Tuning an antibody against a Chlamydiota purine nucleoside phosphoramidase

The starting design is an antibody Fv, a paired VH and VL, sitting over a short stretch near the beginning of a purine nucleoside phosphoramidase from Chlamydiota. Every structure here, and every conclusion about binding, comes from computational prediction rather than measurement.

Target: MVTIFEKIINKEVSATILYEDDLVIAIKDKFPKAPVHLLIISKKVIESFQEIEKNDLSIVGKMIEVSQKLAKEFKIEKAYRLLTNVGEDAGQSIFHLHFHLLGGRVMSEDVID

Starting design: VH: EVQLQQSGPVLVKPGASVKISCKASGYTFTDYAMHWVRQSNGKSLEWIGRISTNSGATSYKHNFKDKASLTVDKSSSTAYMELHSLTSEDSAVYYCARVVPPYWGQGTTLTVSS VL: QAVVTQESALTTSPGETVTLTCRSSTGAVTEDNYANWVQEKPDHLFTGLIAGTSDRNPGVPARFSGSLIGDKAALTITGAQTEDEAIYFCALYYNDLRVFGGGTKLTVL

The two are predicted to dock like this:
């Protein structure tokens, strides 16, 4: 099943694109949960963090680099949360590897809401 | 600058097939899907379908599923629409378009004349 | 099958603000319908204006803006000019399909 992220990658639908190269695309979340809520997405379809293979590590490395770059650009580099959900029971609704970058507010030390 | 250059006007008899081209320039062709639209009698627009320029995957409006076939040639940055079993009702101006952000070709006039 | 409905015609004057709307037969228009707006001028000249509800195409004048108003997508022209006389089409996205409205003829007098 083609996900919304695949459609965004091929520009079939609009998104606010903040970064793009051959491996990664980063966008604003359409329904933000924090003043800064960005999605860093692998261009290769990898279903989840658990499905990353050894040959995919360069993609993940780039996703980390882009997360740090955008945290600086959005002035949250000193206080953000980076997360990814694995599986429906952990809140994954789009089965295409992406990181949530969240910041711009004070956050508690509670790991789970 | 983004440009979509379409092939010239076509006059054919009923029952024929035609292939309309759309050459893209000024951007990375494989980053953007290509859409096809027609305008009949100078009025309404009908979306025909789209093609992923990276994967070749297509979607068509149901009434065009047997009428149109979309393809791409990545090496020439060109999208194609083949129209089959033409009738006079297929006479229209046909456009290729990107939709994000939107850029339109100049149109290709198709006349199907008995 | 979804039907997209626009006003058939609207009249405004230079300097006035005018809003064109785009309604879906399936319910409220949302950001998930990725509303597109295009302008048609004489001799089949199509200019893309807006994608994704509100994203203005490069080079499109700032007087054109896109939004959601109530249950509809809207194109607002703030300070209409005589050259804005044209036909305006919206298109809405429905799960890999796009549907055009019938177009709104805008007259600027």

Numbering runs sequentially along each chain. Antibody residues carry a VH or VL label, and unlabelled ones belong to the target.

The antibody grips the end of a target helix and the loop that follows. VH Ala33 and VH Ser52 hydrogen-bond to Asn10, VH Arg50 forms a salt bridge with Glu12, and VH Val100 rests against Lys11, Val13 and Ser14. On the flanks, VL Asp96 pairs with Lys7 and VL Asp32 with Lys30. This design is the current lead until something beats it.

The first step puts phenylalanine in place of VH Val100, on that target loop, and tryptophan in place of VL Arg98, which hydrogen-bonds to the Glu12 backbone. Predicted binding is reduced. No reliable pose emerges, so neither mutation can be singled out.

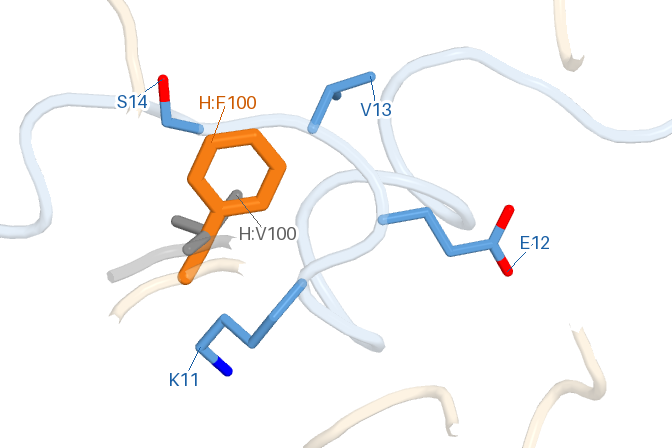
Phenylalanine in place of VH Val100 beside target Lys11 to Ser14, with the old side chain gray, the new one orange and the target's residues blue. The close-ups each come from a single predicted structure, whose polar contacts are dashed; the discussion ignores those that don't recur across predictions.

Next, lysine in place of VH Val100 accompanies the same tryptophan in place of VL Arg98, giving up the same contacts. This pair comes out behind in the prediction, with its placement uncertain. A positive charge may sit poorly beside Lys11, though the shared tryptophan could explain both results.

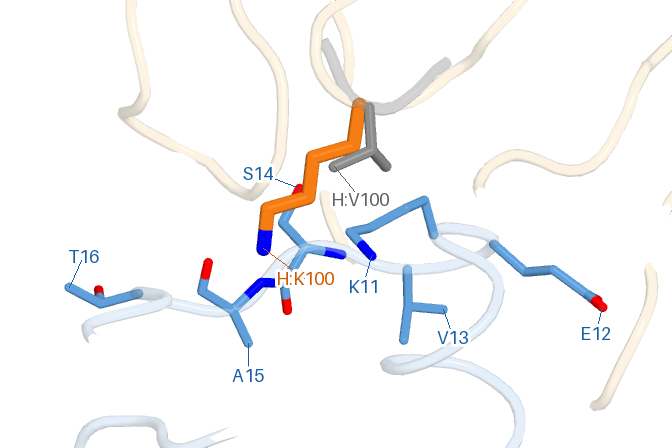
Lysine in place of VH Val100, overlaid on the earlier pose near target Lys11 to Thr16.

Arginine in place of VL Tyr34 changes a residue that leans on Val13 and Ser14 and hydrogen-bonds to Lys30. Predicted affinity falls sharply. There is no dependable pose to inspect, but a positive side chain so near Lys30 is plausibly repelled.

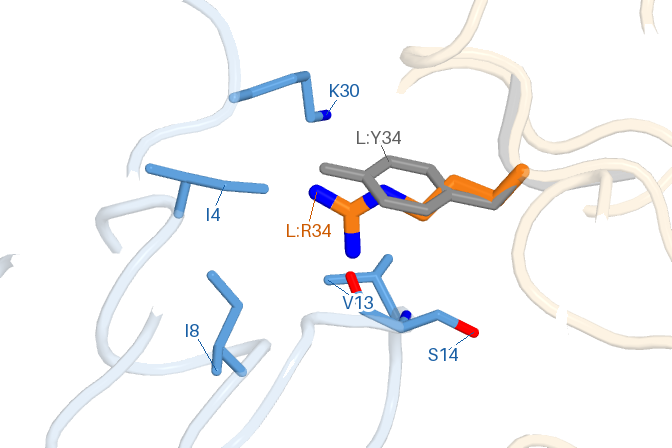
Arginine in place of VL Tyr34, overlaid on the earlier pose near target Val13, Ser14 and Lys30.

Another step tries lysine in place of VL Tyr34 with asparagine in place of VL Asp32, altering both partners of Lys30. The modelled interface deteriorates badly. The pose is again unresolved, but adding a positive charge while removing a negative one probably makes this patch unwelcoming to the target's lysine.

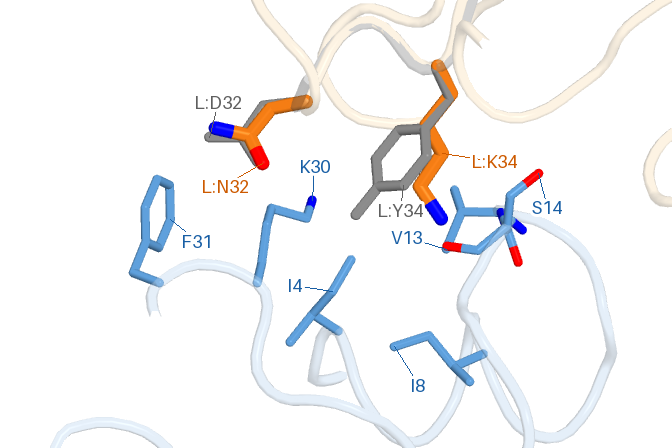
Lysine in place of VL Tyr34 and asparagine in place of VL Asp32, overlaid on the earlier pose near target Val13, Ser14 and Lys30.

Leucine in place of VH Thr30 and serine in place of VH Thr53 replace two residues that only graze Asn10. Predicted binding is essentially unchanged. Neither newcomer keeps a consistent contact, suggesting that these rim positions contribute little.

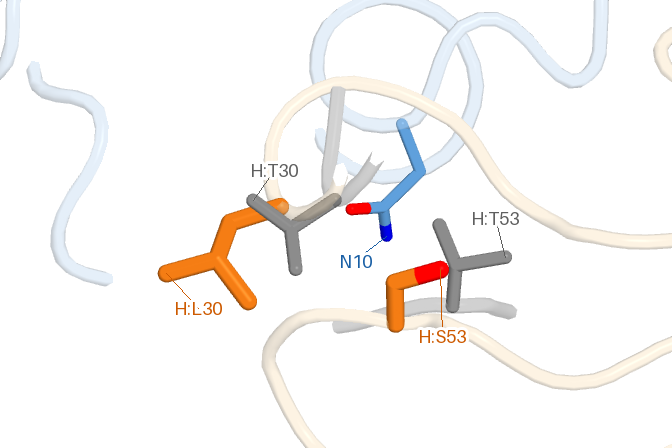
Leucine in place of VH Thr30 and serine in place of VH Thr53, near target Asn10.

Now aspartate in place of VL Tyr34, the neighbor of Val13, Ser14 and Lys30, comes with asparagine in place of VH Ala33, which bonds to the Asn10 backbone and touches Glu12. The prediction is about level, and the current lead stays. The asparagine only brushes the target, while the aspartate packs against Val13 and Ser14 and hydrogen-bonds to the latter's side chain and backbone. Gains may offset losses. That an acid is tolerated here also supports charge as the trouble with arginine and lysine.

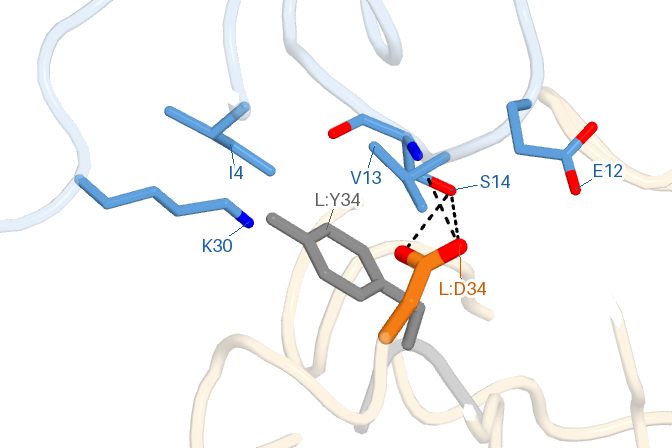
Aspartate in place of VL Tyr34, near target Val13, Ser14 and Lys30.

Proline in place of VH Thr53, at the fringe by Asn10, is paired with phenylalanine in place of VH Val100, on the target loop. The combination is predicted to diminish binding and yields no trustworthy pose. Phenylalanine has now fallen behind with two different partners, although proline could also distort its own loop.

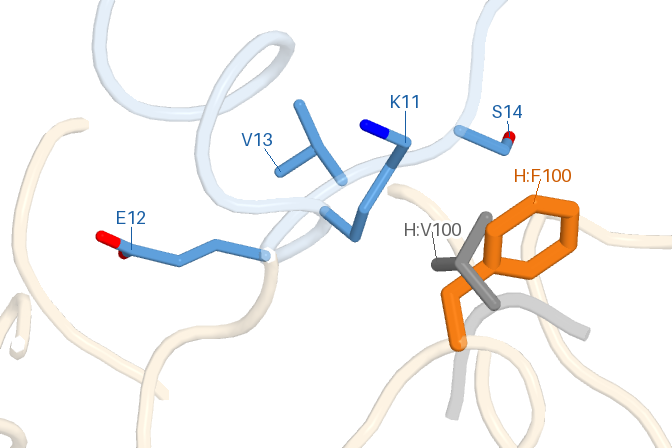
Phenylalanine in place of VH Val100, facing target Lys11 to Ser14.

The following step puts alanine in place of VH Val100 and glutamate in place of VL Tyr93, which hydrogen-bonds to Lys7 and touches Val13. Predicted affinity falls. With no settled pose the cause is open, but both mutations remove nonpolar surface from around Val13.

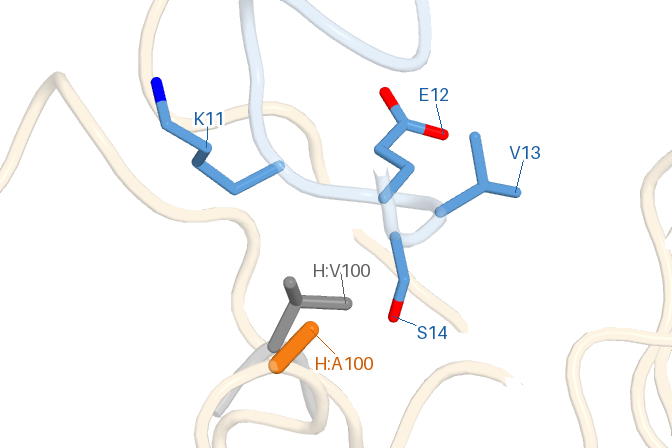
Alanine in place of VH Val100, overlaid on the earlier pose near target Lys11 to Ser14.

Tyrosine in place of VH Asp31 changes an acid lying near the target's Glu20, while threonine in place of VL Tyr93 changes that partner of Lys7 and Val13. The modelled interface improves greatly, and this becomes the current lead. VH Tyr31 packs against Glu20 and Asp21, hydrogen-bonds to Asp22 and makes a backbone hydrogen bond with Lys11. VL Thr93 has no lasting contact. Trading repulsion for packing on an acidic patch is the likely explanation, though the mutations are not tested apart.

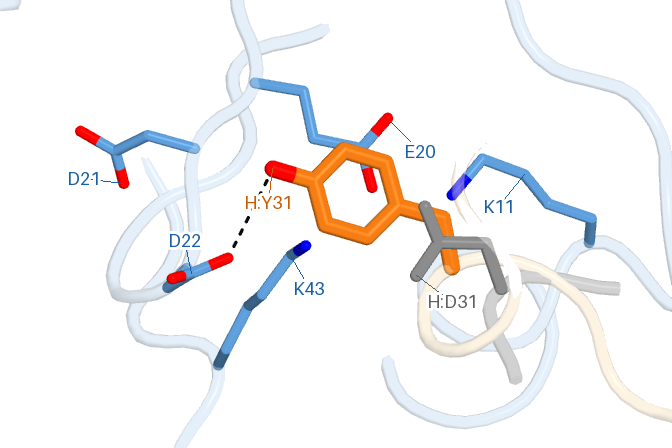
Tyrosine in place of VH Asp31, with target Lys11, Glu20, Asp21 and Asp22.

On this new base, glycine in place of VH Arg50 removes the salt bridge to Glu12, and tryptophan in place of VH Val100 replaces a residue touching Lys11 through Ser14. Predicted binding holds about steady, so neither is kept. The glycine makes no regular contact, but the tryptophan packs against Lys11, Val13 and Ser14 and bonds backbone to backbone with Lys11. It may compensate for the lost bridge, and it suggests that bulk alone is not phenylalanine's problem.

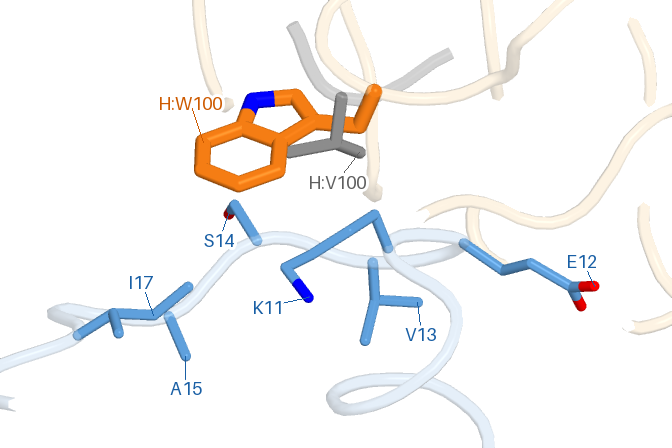
Tryptophan in place of VH Val100, alongside target Lys11 to Ala15.

Then come glutamine in place of VH Tyr31, which covers the acidic patch, and histidine in place of VH Val100, on the target loop. The variant comes out far behind in the prediction. Both new side chains merely skim the target, and a hydrogen bond gained between VH Ser55 and Glu6 apparently cannot make up for the lost packing.

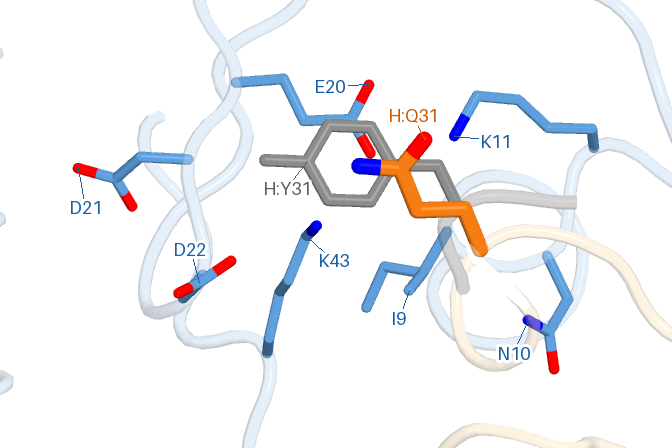
Glutamine in place of VH Tyr31, near target Lys11, Glu20 and Lys43.

Glutamine in place of VL Arg98 alters a residue that, in the current lead, has only a glancing contact with Glu12. Predicted affinity rises, and the mutation is carried forward. The glutamine has no stable target contact, and the salt bridge from VL Asp32 to Lys30 disappears, so the contacts do not explain the gain.

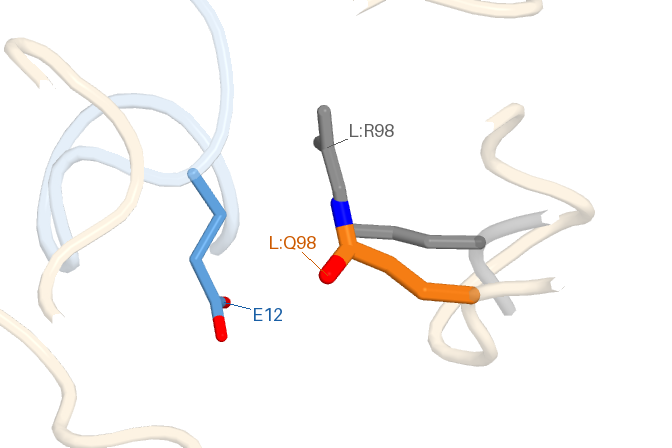
Glutamine in place of VL Arg98, near target Glu12.

The next step combines glutamine in place of VH Arg50, the salt-bridge partner of Glu12, with lysine in place of VL Asn95, which makes a backbone hydrogen bond with Lys7. Predicted binding is much reduced. The backbone bond survives and the glutamine hydrogen-bonds to Glu12, but VH Ala33 and VH His35 lose their hold on that glutamate. A looser grip there may be responsible, as may the new positive charge near Lys7.

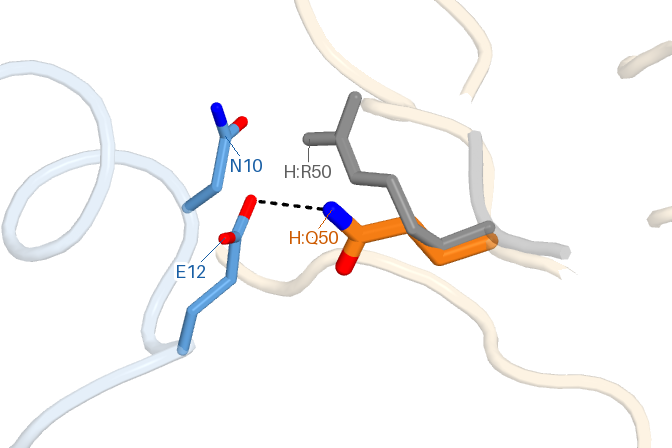
Glutamine in place of VH Arg50, with target Asn10 and Glu12.

Threonine in place of VH Tyr31 and glycine in place of VH Val100 change the residues packing on Glu20 and Asp21 and on Lys11 through Ser14, both of which also make backbone bonds with Lys11. The modelled interface deteriorates severely. No convincing pose remains, probably because so much packing surface goes at once.

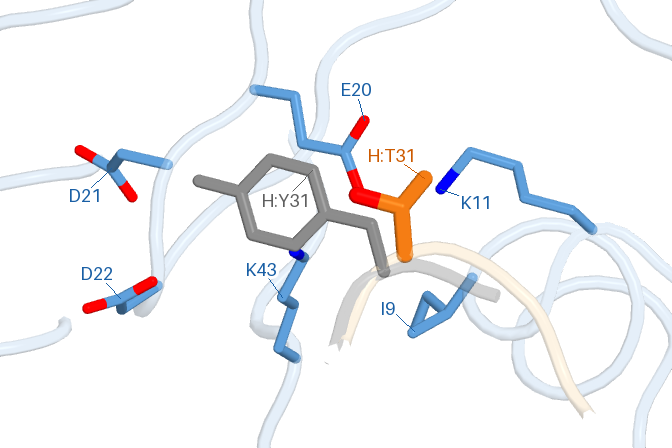
Threonine in place of VH Tyr31, overlaid on the earlier pose near target Lys11, Glu20, Asp21 and Asp22.

Phenylalanine in place of VH Val100, on the target loop, now joins asparagine in place of VL Asp55, which hydrogen-bonds to Ser14 in the current lead. Predicted binding is reduced. The ring packs only against Ser14, and the asparagine hardly reaches that serine. Either loss could matter, but this ring seems to fit the loop poorly.

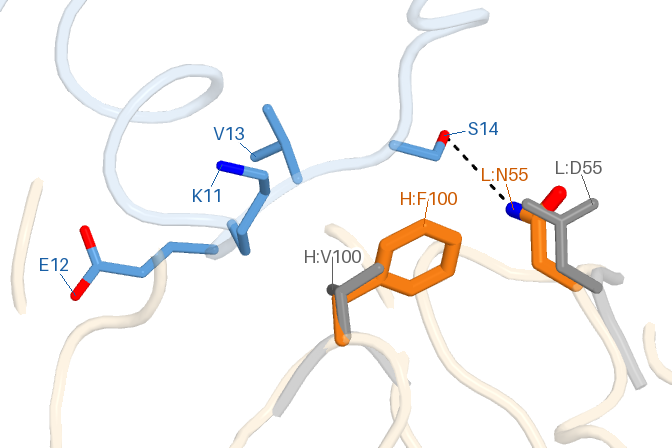
Phenylalanine in place of VH Val100 and asparagine in place of VL Asp55, near target Lys11 to Ser14.

Leucine in place of VH Val100, which spans Lys11 through Ser14, is tried with serine in place of VH Thr53, currently out of steady contact. Together they are predicted to boost binding and become the current lead. The leucine packs against Lys11, Val13 and Ser14, while the serine just grazes Asn10. Since that serine appeared in an earlier neutral pair, a snugger fit by leucine is the likelier cause, although it adds no new partners.

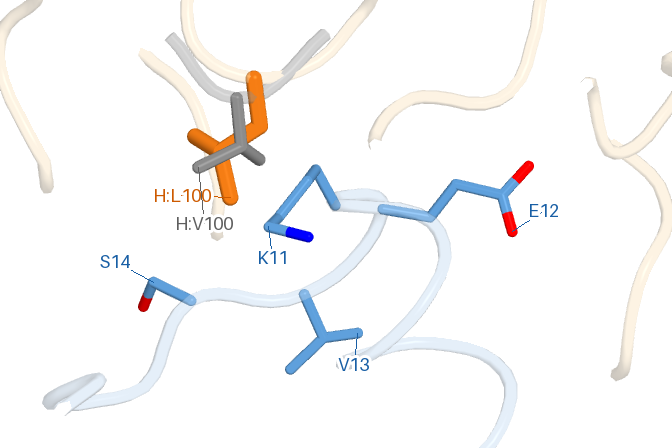
Leucine in place of VH Val100, against target Lys11 to Ser14.

Serine in place of VH Tyr32, which rests on Lys11, comes with histidine in place of VH Arg50, which packs against Glu12 and forms the salt bridge. Predicted affinity falls steeply. The serine still touches Lys11 and the histidine hydrogen-bonds to Glu12, but the pose shifts and VH Ala33 loses Glu12. Shrinking two neighboring supports may let the antibody slide.

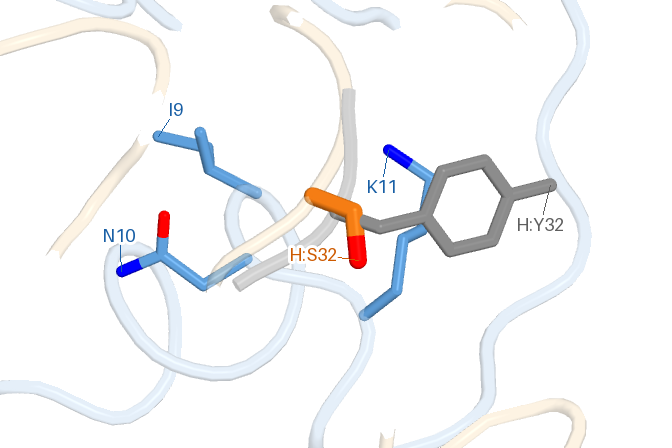
Serine in place of VH Tyr32, near target Ile9, Asn10 and Lys11.

The best design overall carries VH Tyr31, VH Ser53, VH Leu100, VL Thr93 and VL Gln98. Its interface is confidently modelled, and its predicted binding is far better than at the start.

Final design: VH: EVQLQQSGPVLVKPGASVKISCKASGYTFTYYAMHWVRQSNGKSLEWIGRISSNSGATSYKHNFKDKASLTVDKSSSTAYMELHSLTSEDSAVYYCARVLPPYWGQGTTLTVSS VL: QAVVTQESALTTSPGETVTLTCRSSTGAVTEDNYANWVQEKPDHLFTGLIAGTSDRNPGVPARFSGSLIGDKAALTITGAQTEDEAIYFCALTYNDLQVFGGGTKLTVL

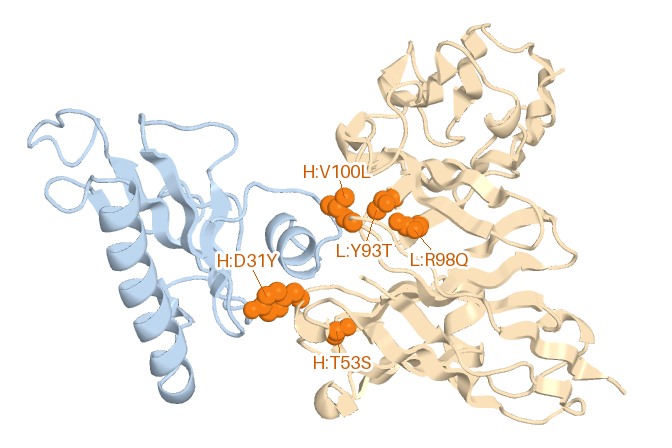
The final complex, with the target pale blue, the antibody pale orange and the side chains that differ from the start as orange spheres.

The predictions favor a binder that covers the target from Asn10 to Ser14 and reaches across to Glu20 and Asp21. They favor an uncharged aromatic, tyrosine, at VH 31 over that acidic patch, and a branched nonpolar side chain at VH 100, with leucine in the best design. VH Tyr32 supports Lys11, VH Ala33 and VH Ser52 hold Asn10, and VL Asp55 hydrogen-bonds to Ser14. Glu12 appears best served by VH His35 and VH Arg50, whose replacement breaks even only as glycine alongside VH Trp100. At VL 98, glutamine is preferred to arginine.

The predictions argue against a positive charge at VL 34, near Lys30. They also disfavor an acid or a smaller polar residue at VH 31, and tiny, charged, histidine or phenylalanine side chains at VH 100, though all of that evidence comes from paired mutations.